# Mutating a minibinder against an ASCH domain-containing protein

Target, an ASCH domain-containing protein: MPKRIWFKPDCIKWIREGIKTTTFRNTKRNGVYDVAKGSWFNATPIGLRLKLTPTNLMSGENVINKHYEIEGQFKSPQEFRGWLEKVGLELPTAGWLNEIKVLTRGE

Starting design, a 70-residue minibinder: MKEEFLEFIRKAPPGQYALIYRFAKAFAKETGKTLAPSEEDLDKEQLVVMAEESEDEGFMRFLLREMRKQ

In silico complex, binder last:
């Protein structure tokens, strides 16, 4: 059974559209993942299956400044920062940039 | 309650993730629930999204209470 991974709703949209091709996490993500909705005890796969491949350990600041175009639909580092604040996220100080390959699109 | 839980999760440093997982596992065992995430894959985005989608008030109260004792 594949591992599960959660994304903000905007990120799911961007992954399906082919805009978001990486996800930056505090750990390596290697293998097949089912994108899930729900919480700790009621998670349900949404039919979106991904192959994740770690590429590089890097700083969150570097991700914002150099990889915003592939982390989401962002035209500038400033737009990425603004979105992070809006949705209540912050990137880890250091983490792994993981490539996303869509295996099963779902809808 | 939910806003307080979200604030806690948003502010939790990575060093707390293992402990958060252990309490979630304990709650699942005590209540007969199945725990969905694995410990190795916990990260801030996953925790925040799961907190935003949480409807289990018992779990949220339990986790806040136990983490504040630390």
């Amino acid at each position: 059974m594949p591992k599960r991974i959660w994304f903000k709703p905007d990120c799911i949209k961007w992954i399906r559209e082919g805009i978001k091709t990486t996800t930056f996490r505090n750990t390596k993500r290697n293998g097949v993942y089912d994108v899930a909705k729900g919480s700790w005890f009621n998670a349900t796969p949404i039919g979106l299956r991904l192959k994740l491949t770690p590429t590089n350990l890097m700083s969150g600041e570097n991700v914002i400044n150099k990889h915003y175009e592939i982390e989401g639909q962002f035209k500038s580092p400033q737009e990425f920062r603004g979105w992070l604040e809006k949705v209540g996220l912050e990137l880890p100080t250091a983490g792994w940039l993981n490539e996303i390959k869509v295996l099963t699109r779902g809808e | 309650m939910k806003e307080e839980f979200l604030e806690f999760i948003r502010k939790a440093p990575p060093g707390q993730y293992a402990l958060i997982y252990r309490f979630a596992k304990a709650f699942a065992k005590e209540t007969g629930k199945t725990l969905a995430p694995s410990e190795e894959d916990l990260d801030k985005e996953q925790l925040v999204v799961m907190a935003e989608e949480s409807e289990d008030e018992g779990f949220m109260r339990f986790l806040l209470r136990e983490m504040r004792k630390q």

The site centred on a target loop bearing Trp40 and Phe41, with Trp6 nearby. The target also offered the basic side chains of Arg4, Lys8, Arg25 and Arg29, and a patch at Gly88 and Leu89. The binder faced this surface mainly with helices 2 and 3 and the loop between them.

All structures and binding effects described here were inferred by computation, not observed. Each design was made from, and compared with, the best one so far, called the reference. Residues belong to the binder unless assigned to the target.

## Gln46Thr

Gln46Thr, in helix 3, was predicted to be advantageous. Threonine preserved glutamine's packing against target Trp6 and added a hydrogen bond to target Arg25, suggesting that a short polar side chain suited this spot. The design became the reference.

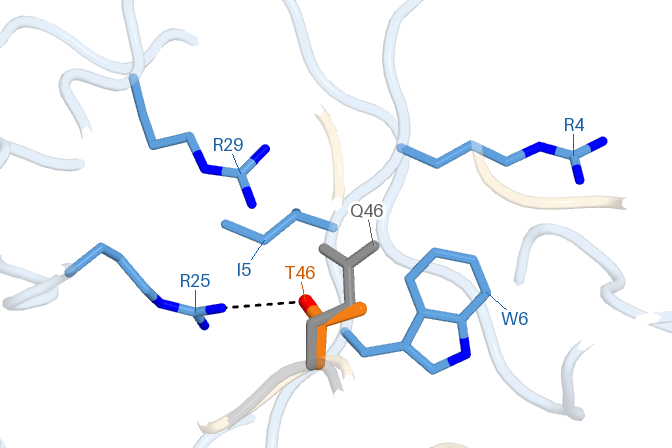
Gln46Thr near target Trp6 and Arg25, with the old side chain gray, the new one orange and target residues blue. These views use one predicted model apiece and draw its polar contacts as dashes; the text counts only contacts that most of the models share.

## Asp43Pro

Asp43Pro, in the loop before helix 3, gave a far poorer predicted binder. Aspartate had formed salt bridges with target Arg25 and Arg29, whereas proline merely rested against Arg25. Removing the charge between two arginines was the likely cost.

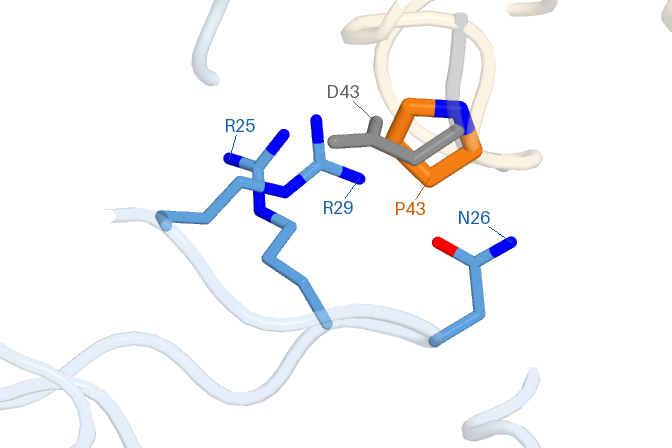
Asp43Pro with target Arg25, Asn26 and Arg29.

## Asp43Ser + Met50Tyr

Asp43Ser + Met50Tyr was predicted to be severely damaging. No reliable complex emerged. Serine could not reproduce the salt bridges, and a rigid tyrosine may have fitted badly where Met50, in helix 3, had lain against target Trp6, Ser39 and Trp40. Either could have been responsible.

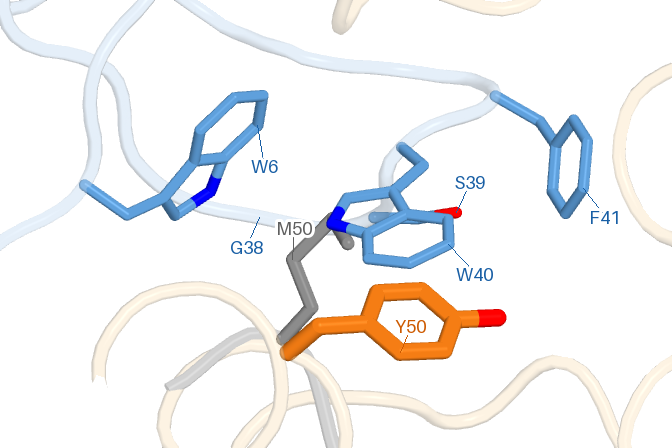
Met50Tyr with target Trp6, Ser39 and Trp40.

## Ala24Asn

Ala24Asn, in helix 2, yielded a poorer predicted binder. Both residues touched target Trp40, but Leu42 lost its contact with that ring. Asparagine may have been too large for the space.

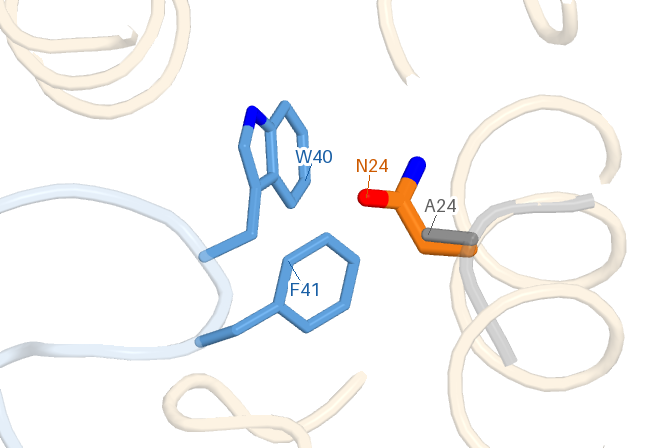
Ala24Asn beside target Trp40 and Phe41.

## Ala24Ser + Leu35Ile

Ala24Ser + Leu35Ile produced a better predicted binder. Serine replaced alanine's packing with a hydrogen bond to target Trp40, while isoleucine, in the loop, maintained leucine's contacts with target Trp40 and Phe41. Phe5 and Ala51 now met Trp40, and Ile20 and Leu42 withdrew. Neither mutation was tested alone, and both entered the reference.

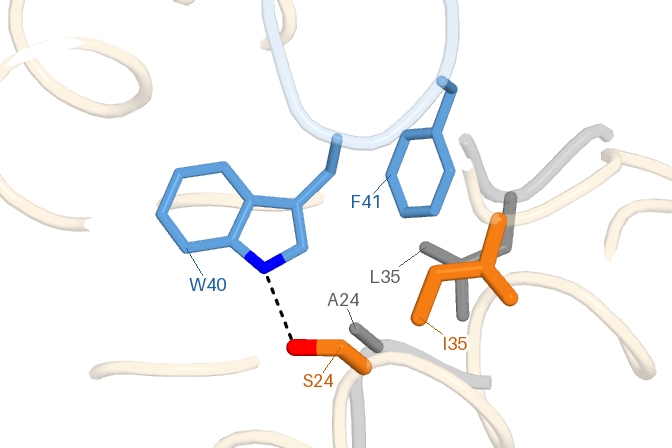
Ala24Ser + Leu35Ile with target Trp40 and Phe41.

## Phe5Tyr + Glu52Asp

Phe5Tyr + Glu52Asp was predicted to be damaging. In helix 1, tyrosine only grazed target Trp40, against which phenylalanine had packed. In helix 3, aspartate retained glutamate's salt bridge to target Lys8. Ser24 lost its hydrogen bond and Ile35 left target Phe41, so a looser fit around the aromatic pair was a plausible cause.

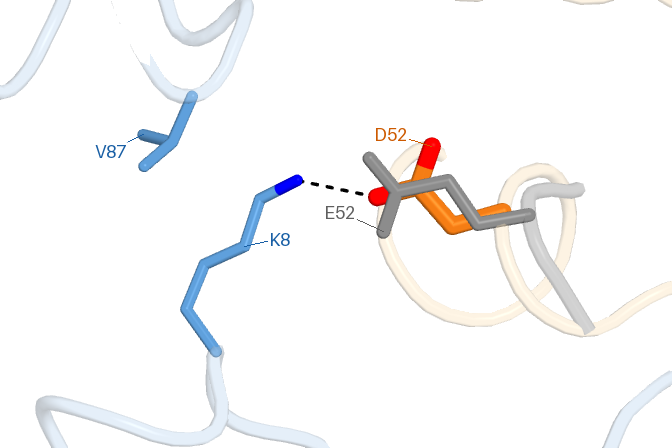
Glu52Asp with target Lys8 and Val87.

## Arg10Trp + Ala28Leu + Ala36Val

The design carrying Arg10Trp + Ala28Leu + Ala36Val was a much poorer predicted binder. Trp10, in helix 1, added a hydrogen bond to target Gly88, and Leu28, in helix 2, reached both target Trp40 and Phe41. In the loop, however, valine lost alanine's backbone hydrogen bond to Trp40, and Pro37 and Leu47 left that ring. The added bulk probably disturbed the loop's seating.

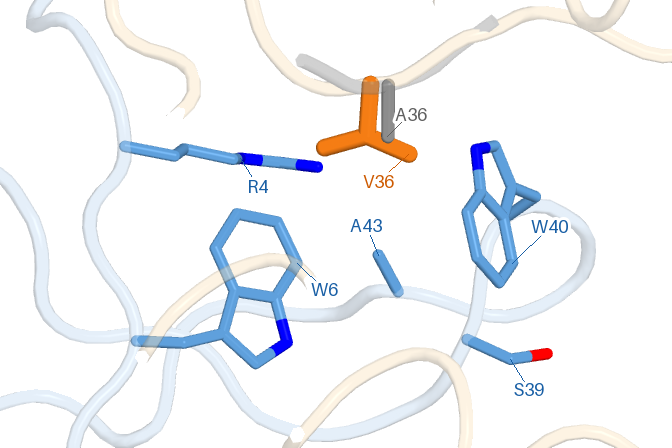
Ala36Val with target Arg4, Trp40 and Ala43.

## Glu30Arg

Glu30Arg was predicted to be tolerated, leaving the reference unchanged. Neither side chain at this helix 2 position made lasting contact with the target, which probably explained why reversing the charge mattered little.

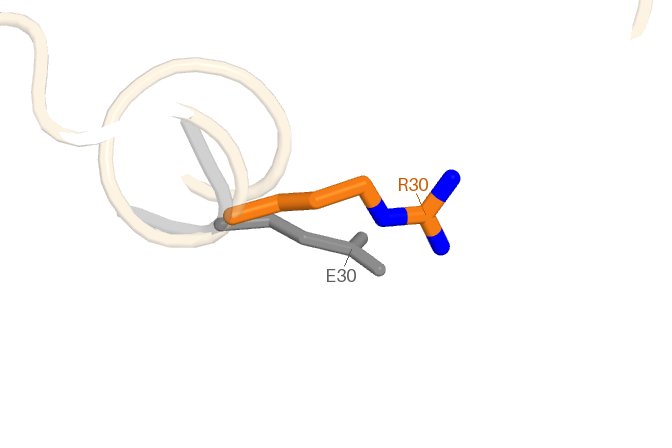
Glu30Arg, with no target residue close enough to be drawn.

## Thr46Gly

For Thr46Gly, the prediction was severe damage. The complex could not be modelled with confidence. Glycine offered nothing to pack against target Trp6 or bond to target Arg25, and its flexibility may also have weakened helix 3.

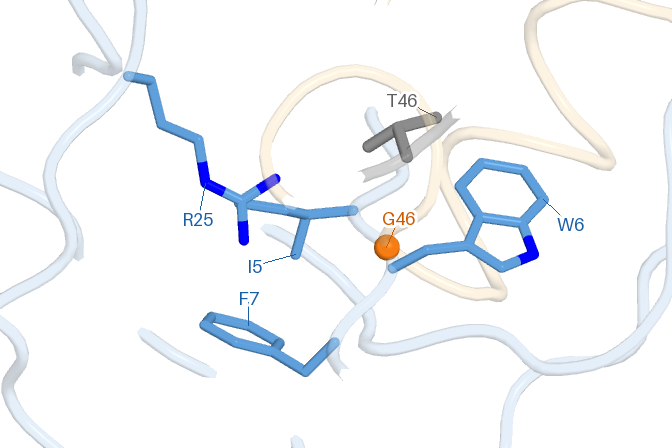
Thr46Gly, laid onto the earlier design's pose, with target Trp6 and Arg25.

## Phe8Leu + Ile35Leu + Ala36Lys

Phe8Leu + Ile35Leu + Ala36Lys was predicted to be advantageous. Position 8, in helix 1, remained out of steady contact, and the restored Leu35 still covered target Trp40 and Phe41. Lys36 kept the backbone bond to Trp40, added one to target Arg4, and lay along target Trp40, Phe41, Asn42 and Ala43. This broader contact was a plausible, though not isolated, source of the gain. All three mutations were carried forward.

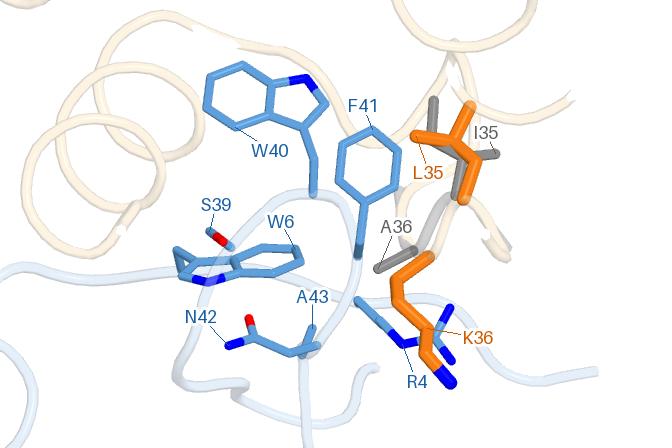
Ile35Leu + Ala36Lys with target Arg4, Trp40, Phe41, Asn42 and Ala43.

## Leu47Phe + Glu52Ile

Leu47Phe + Glu52Ile, both in helix 3, made a far poorer predicted binder. Phenylalanine lost leucine's contact with target Trp40. Isoleucine gave up the salt bridge to target Lys8 and met Trp40 instead, suggesting that the binder had shifted. Hydrogen bonds from Lys36 to target Arg4 and from Thr46 to target Trp6 also disappeared.

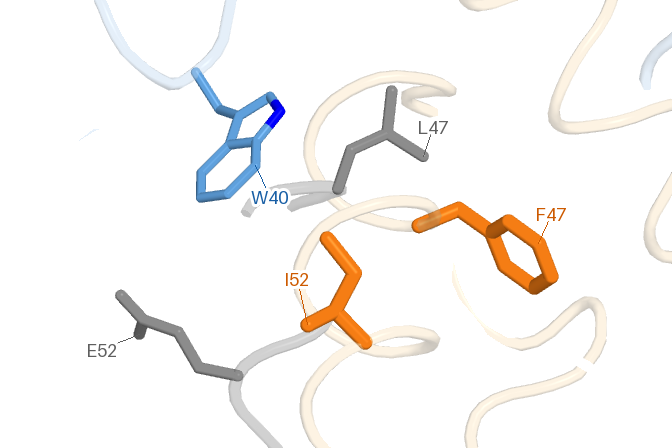
Leu47Phe + Glu52Ile near target Trp40, with the old binder laid onto the new pose.

## Ile20Leu + Lys36Tyr

Ile20Leu + Lys36Tyr was predicted to be tolerated but was not adopted. Position 20, in helix 2, went from brushing target Trp40 to having no stable contact. Tyrosine preserved both of lysine's backbone bonds and still lay along target Phe41, Asn42 and Ala43, so a positive charge appeared unnecessary here.

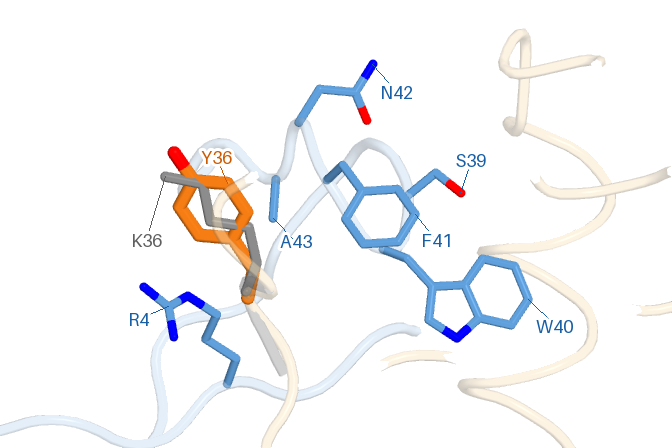
Lys36Tyr with target Arg4, Trp40, Phe41, Asn42 and Ala43.

## Ser24Ala + Ser54Asn

With Ser24Ala + Ser54Asn, predicted binding was essentially unchanged, and the reference stood. Alanine exchanged the hydrogen bond to target Trp40 for packing, and Ile20 and Leu42 replaced Phe5 and Ala51 against the ring. Loop position 54 only skimmed target Ser39 in either form. Small size at position 24 seemed to matter more than the hydroxyl.

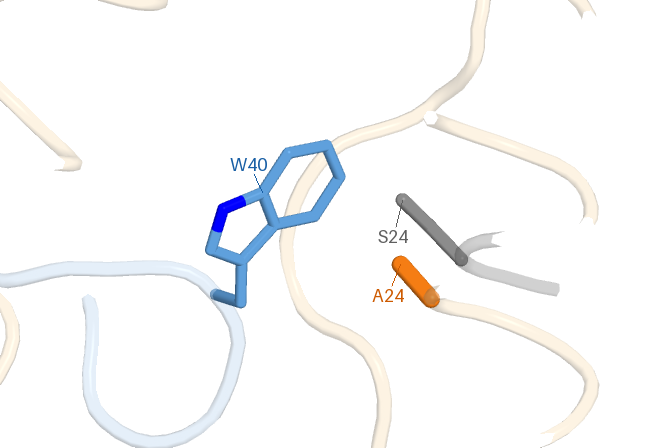
Ser24Ala beside target Trp40.

## Glu40Asn

Glu40Asn was predicted to be neutral and was not retained. This loop residue bonded to target Arg29 through its backbone, which asparagine could do equally well.

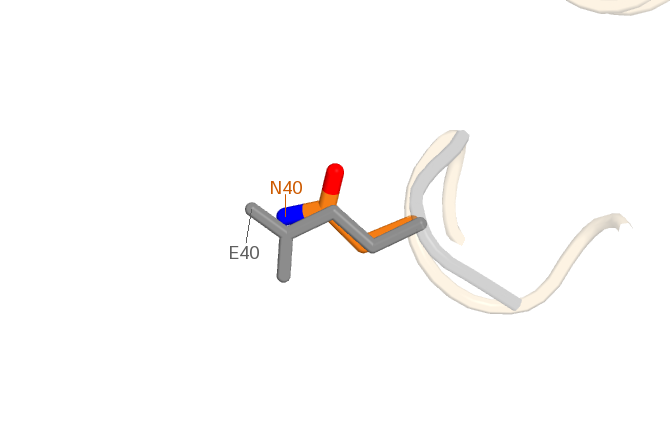
Glu40Asn, with no target residue near enough to be drawn.

## Leu35Ser + Val48Ala

Leu35Ser + Val48Ala was predicted to be highly damaging. Serine formed hydrogen bonds to target Arg4 and the backbone of target Trp40, but lost leucine's packing on the ring, and both Ser24 and Lys36 lost their bonds to Trp40. Alanine, in helix 3, no longer reached target Leu89. The new polar contacts apparently could not make up for these losses.

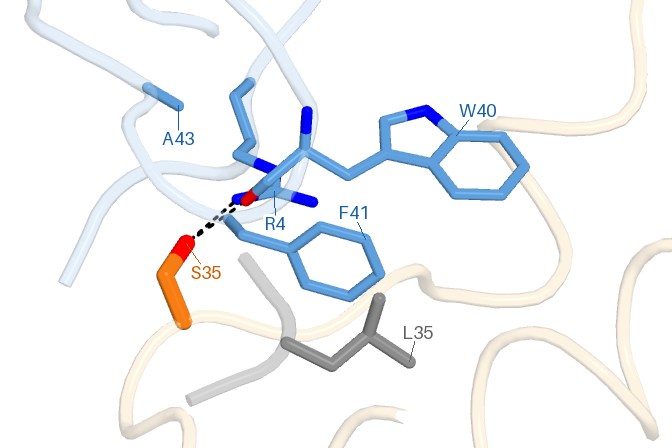
Leu35Ser with target Arg4, Trp40 and Phe41.

## Arg10Val + Asp43Glu + Glu53Asp

A far poorer predicted binder resulted from Arg10Val + Asp43Glu + Glu53Asp. No dependable binding arrangement was found. Arg10 had hardly touched target Gly88, but Asp43 had bridged target Arg25 and Arg29, and Glu53, in helix 3, had bonded to the backbone of target Gly38. Both acids kept their charge, so altered reach may have mattered, although no single cause was established.

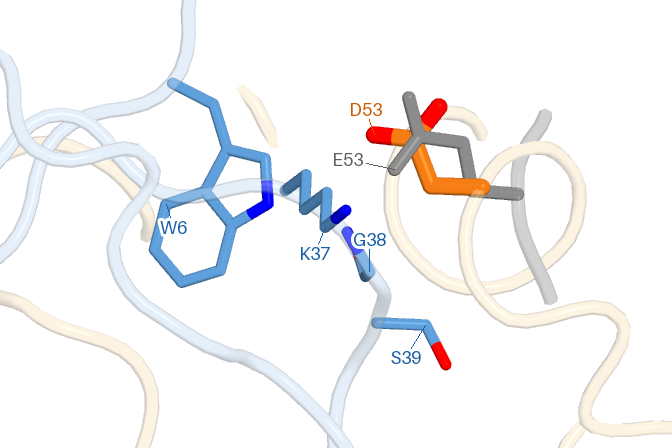
Glu53Asp, laid onto the earlier design's pose, with target Gly38 and Ser39.

## Arg10Lys + Ala28Glu

Arg10Lys + Ala28Glu was predicted to be tolerated, without displacing the reference. Lysine made fuller contact with target Gly88 than arginine had, while glutamate, like alanine, scarcely met target Phe41. Both positions appeared peripheral.

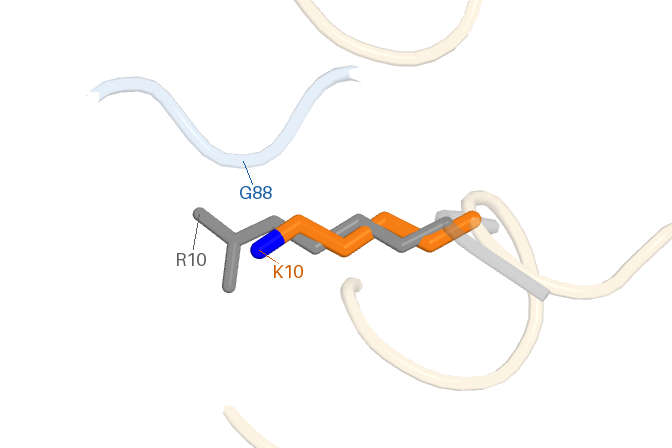
Arg10Lys beside target Gly88.

## Val48Trp

Val48Trp was neither a better nor a poorer predicted binder, and was not kept. Tryptophan retained valine's packing on target Leu89, extended it to target Gly88 and bonded to the backbone of target Val87 and Gly88. The contacts did not explain why this brought no gain.

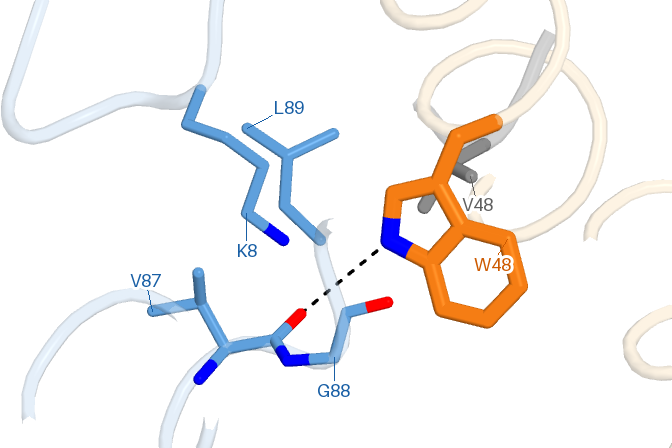
Val48Trp with target Val87, Gly88 and Leu89.

## The final design

The best design overall was the reference established by Phe8Leu + Ile35Leu + Ala36Lys. It differed from the start by Phe8Leu + Ala24Ser + Ala36Lys + Gln46Thr and was a far better predicted binder, with a confidently modelled interface.

Final sequence: MKEEFLELIRKAPPGQYALIYRFSKAFAKETGKTLKPSEEDLDKETLVVMAEESEDEGFMRFLLREMRKQ

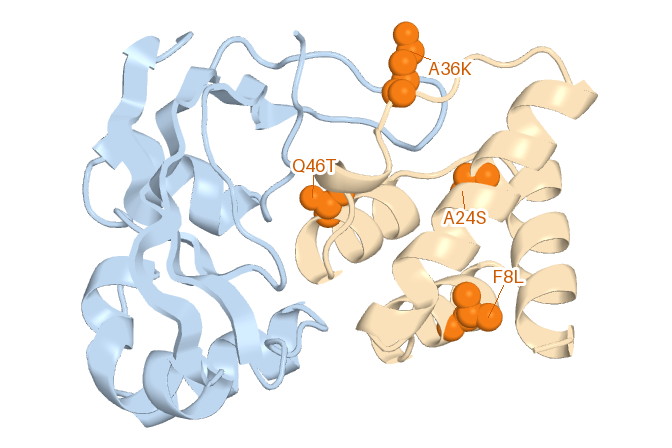
The final complex, with the target pale blue, the binder pale orange and side chains differing from the start as orange spheres.

## What the predictions favored

The predictions favored nonpolar cover for target Trp40 and Phe41, supplied by Phe5, Phe27, Leu35, Pro37, Leu47, Met50 and Phe59. Position 35 suited leucine or isoleucine, and position 24 a small alanine or serine. Position 36 accommodated lysine or tyrosine, each lying along the target loop while its backbone bonded to target Arg4 and Trp40.

Around this core, the favored design placed Asp43 between target Arg25 and Arg29, Glu45 at Arg25, Glu52 at target Lys8 and Glu53 at target Gly38. Threonine was the preferred residue at position 46, touching target Trp6 and Arg25, while valine or tryptophan at position 48 covered target Leu89. Positions 30 and 40 accepted changes of charge.

The predictions argued against replacing Asp43, or placing glycine at position 46 or asparagine at position 24. Less certainly, since these mutations came in combinations, they also discouraged serine at position 35, valine at position 36 and aromatic rings at positions 47 and 50.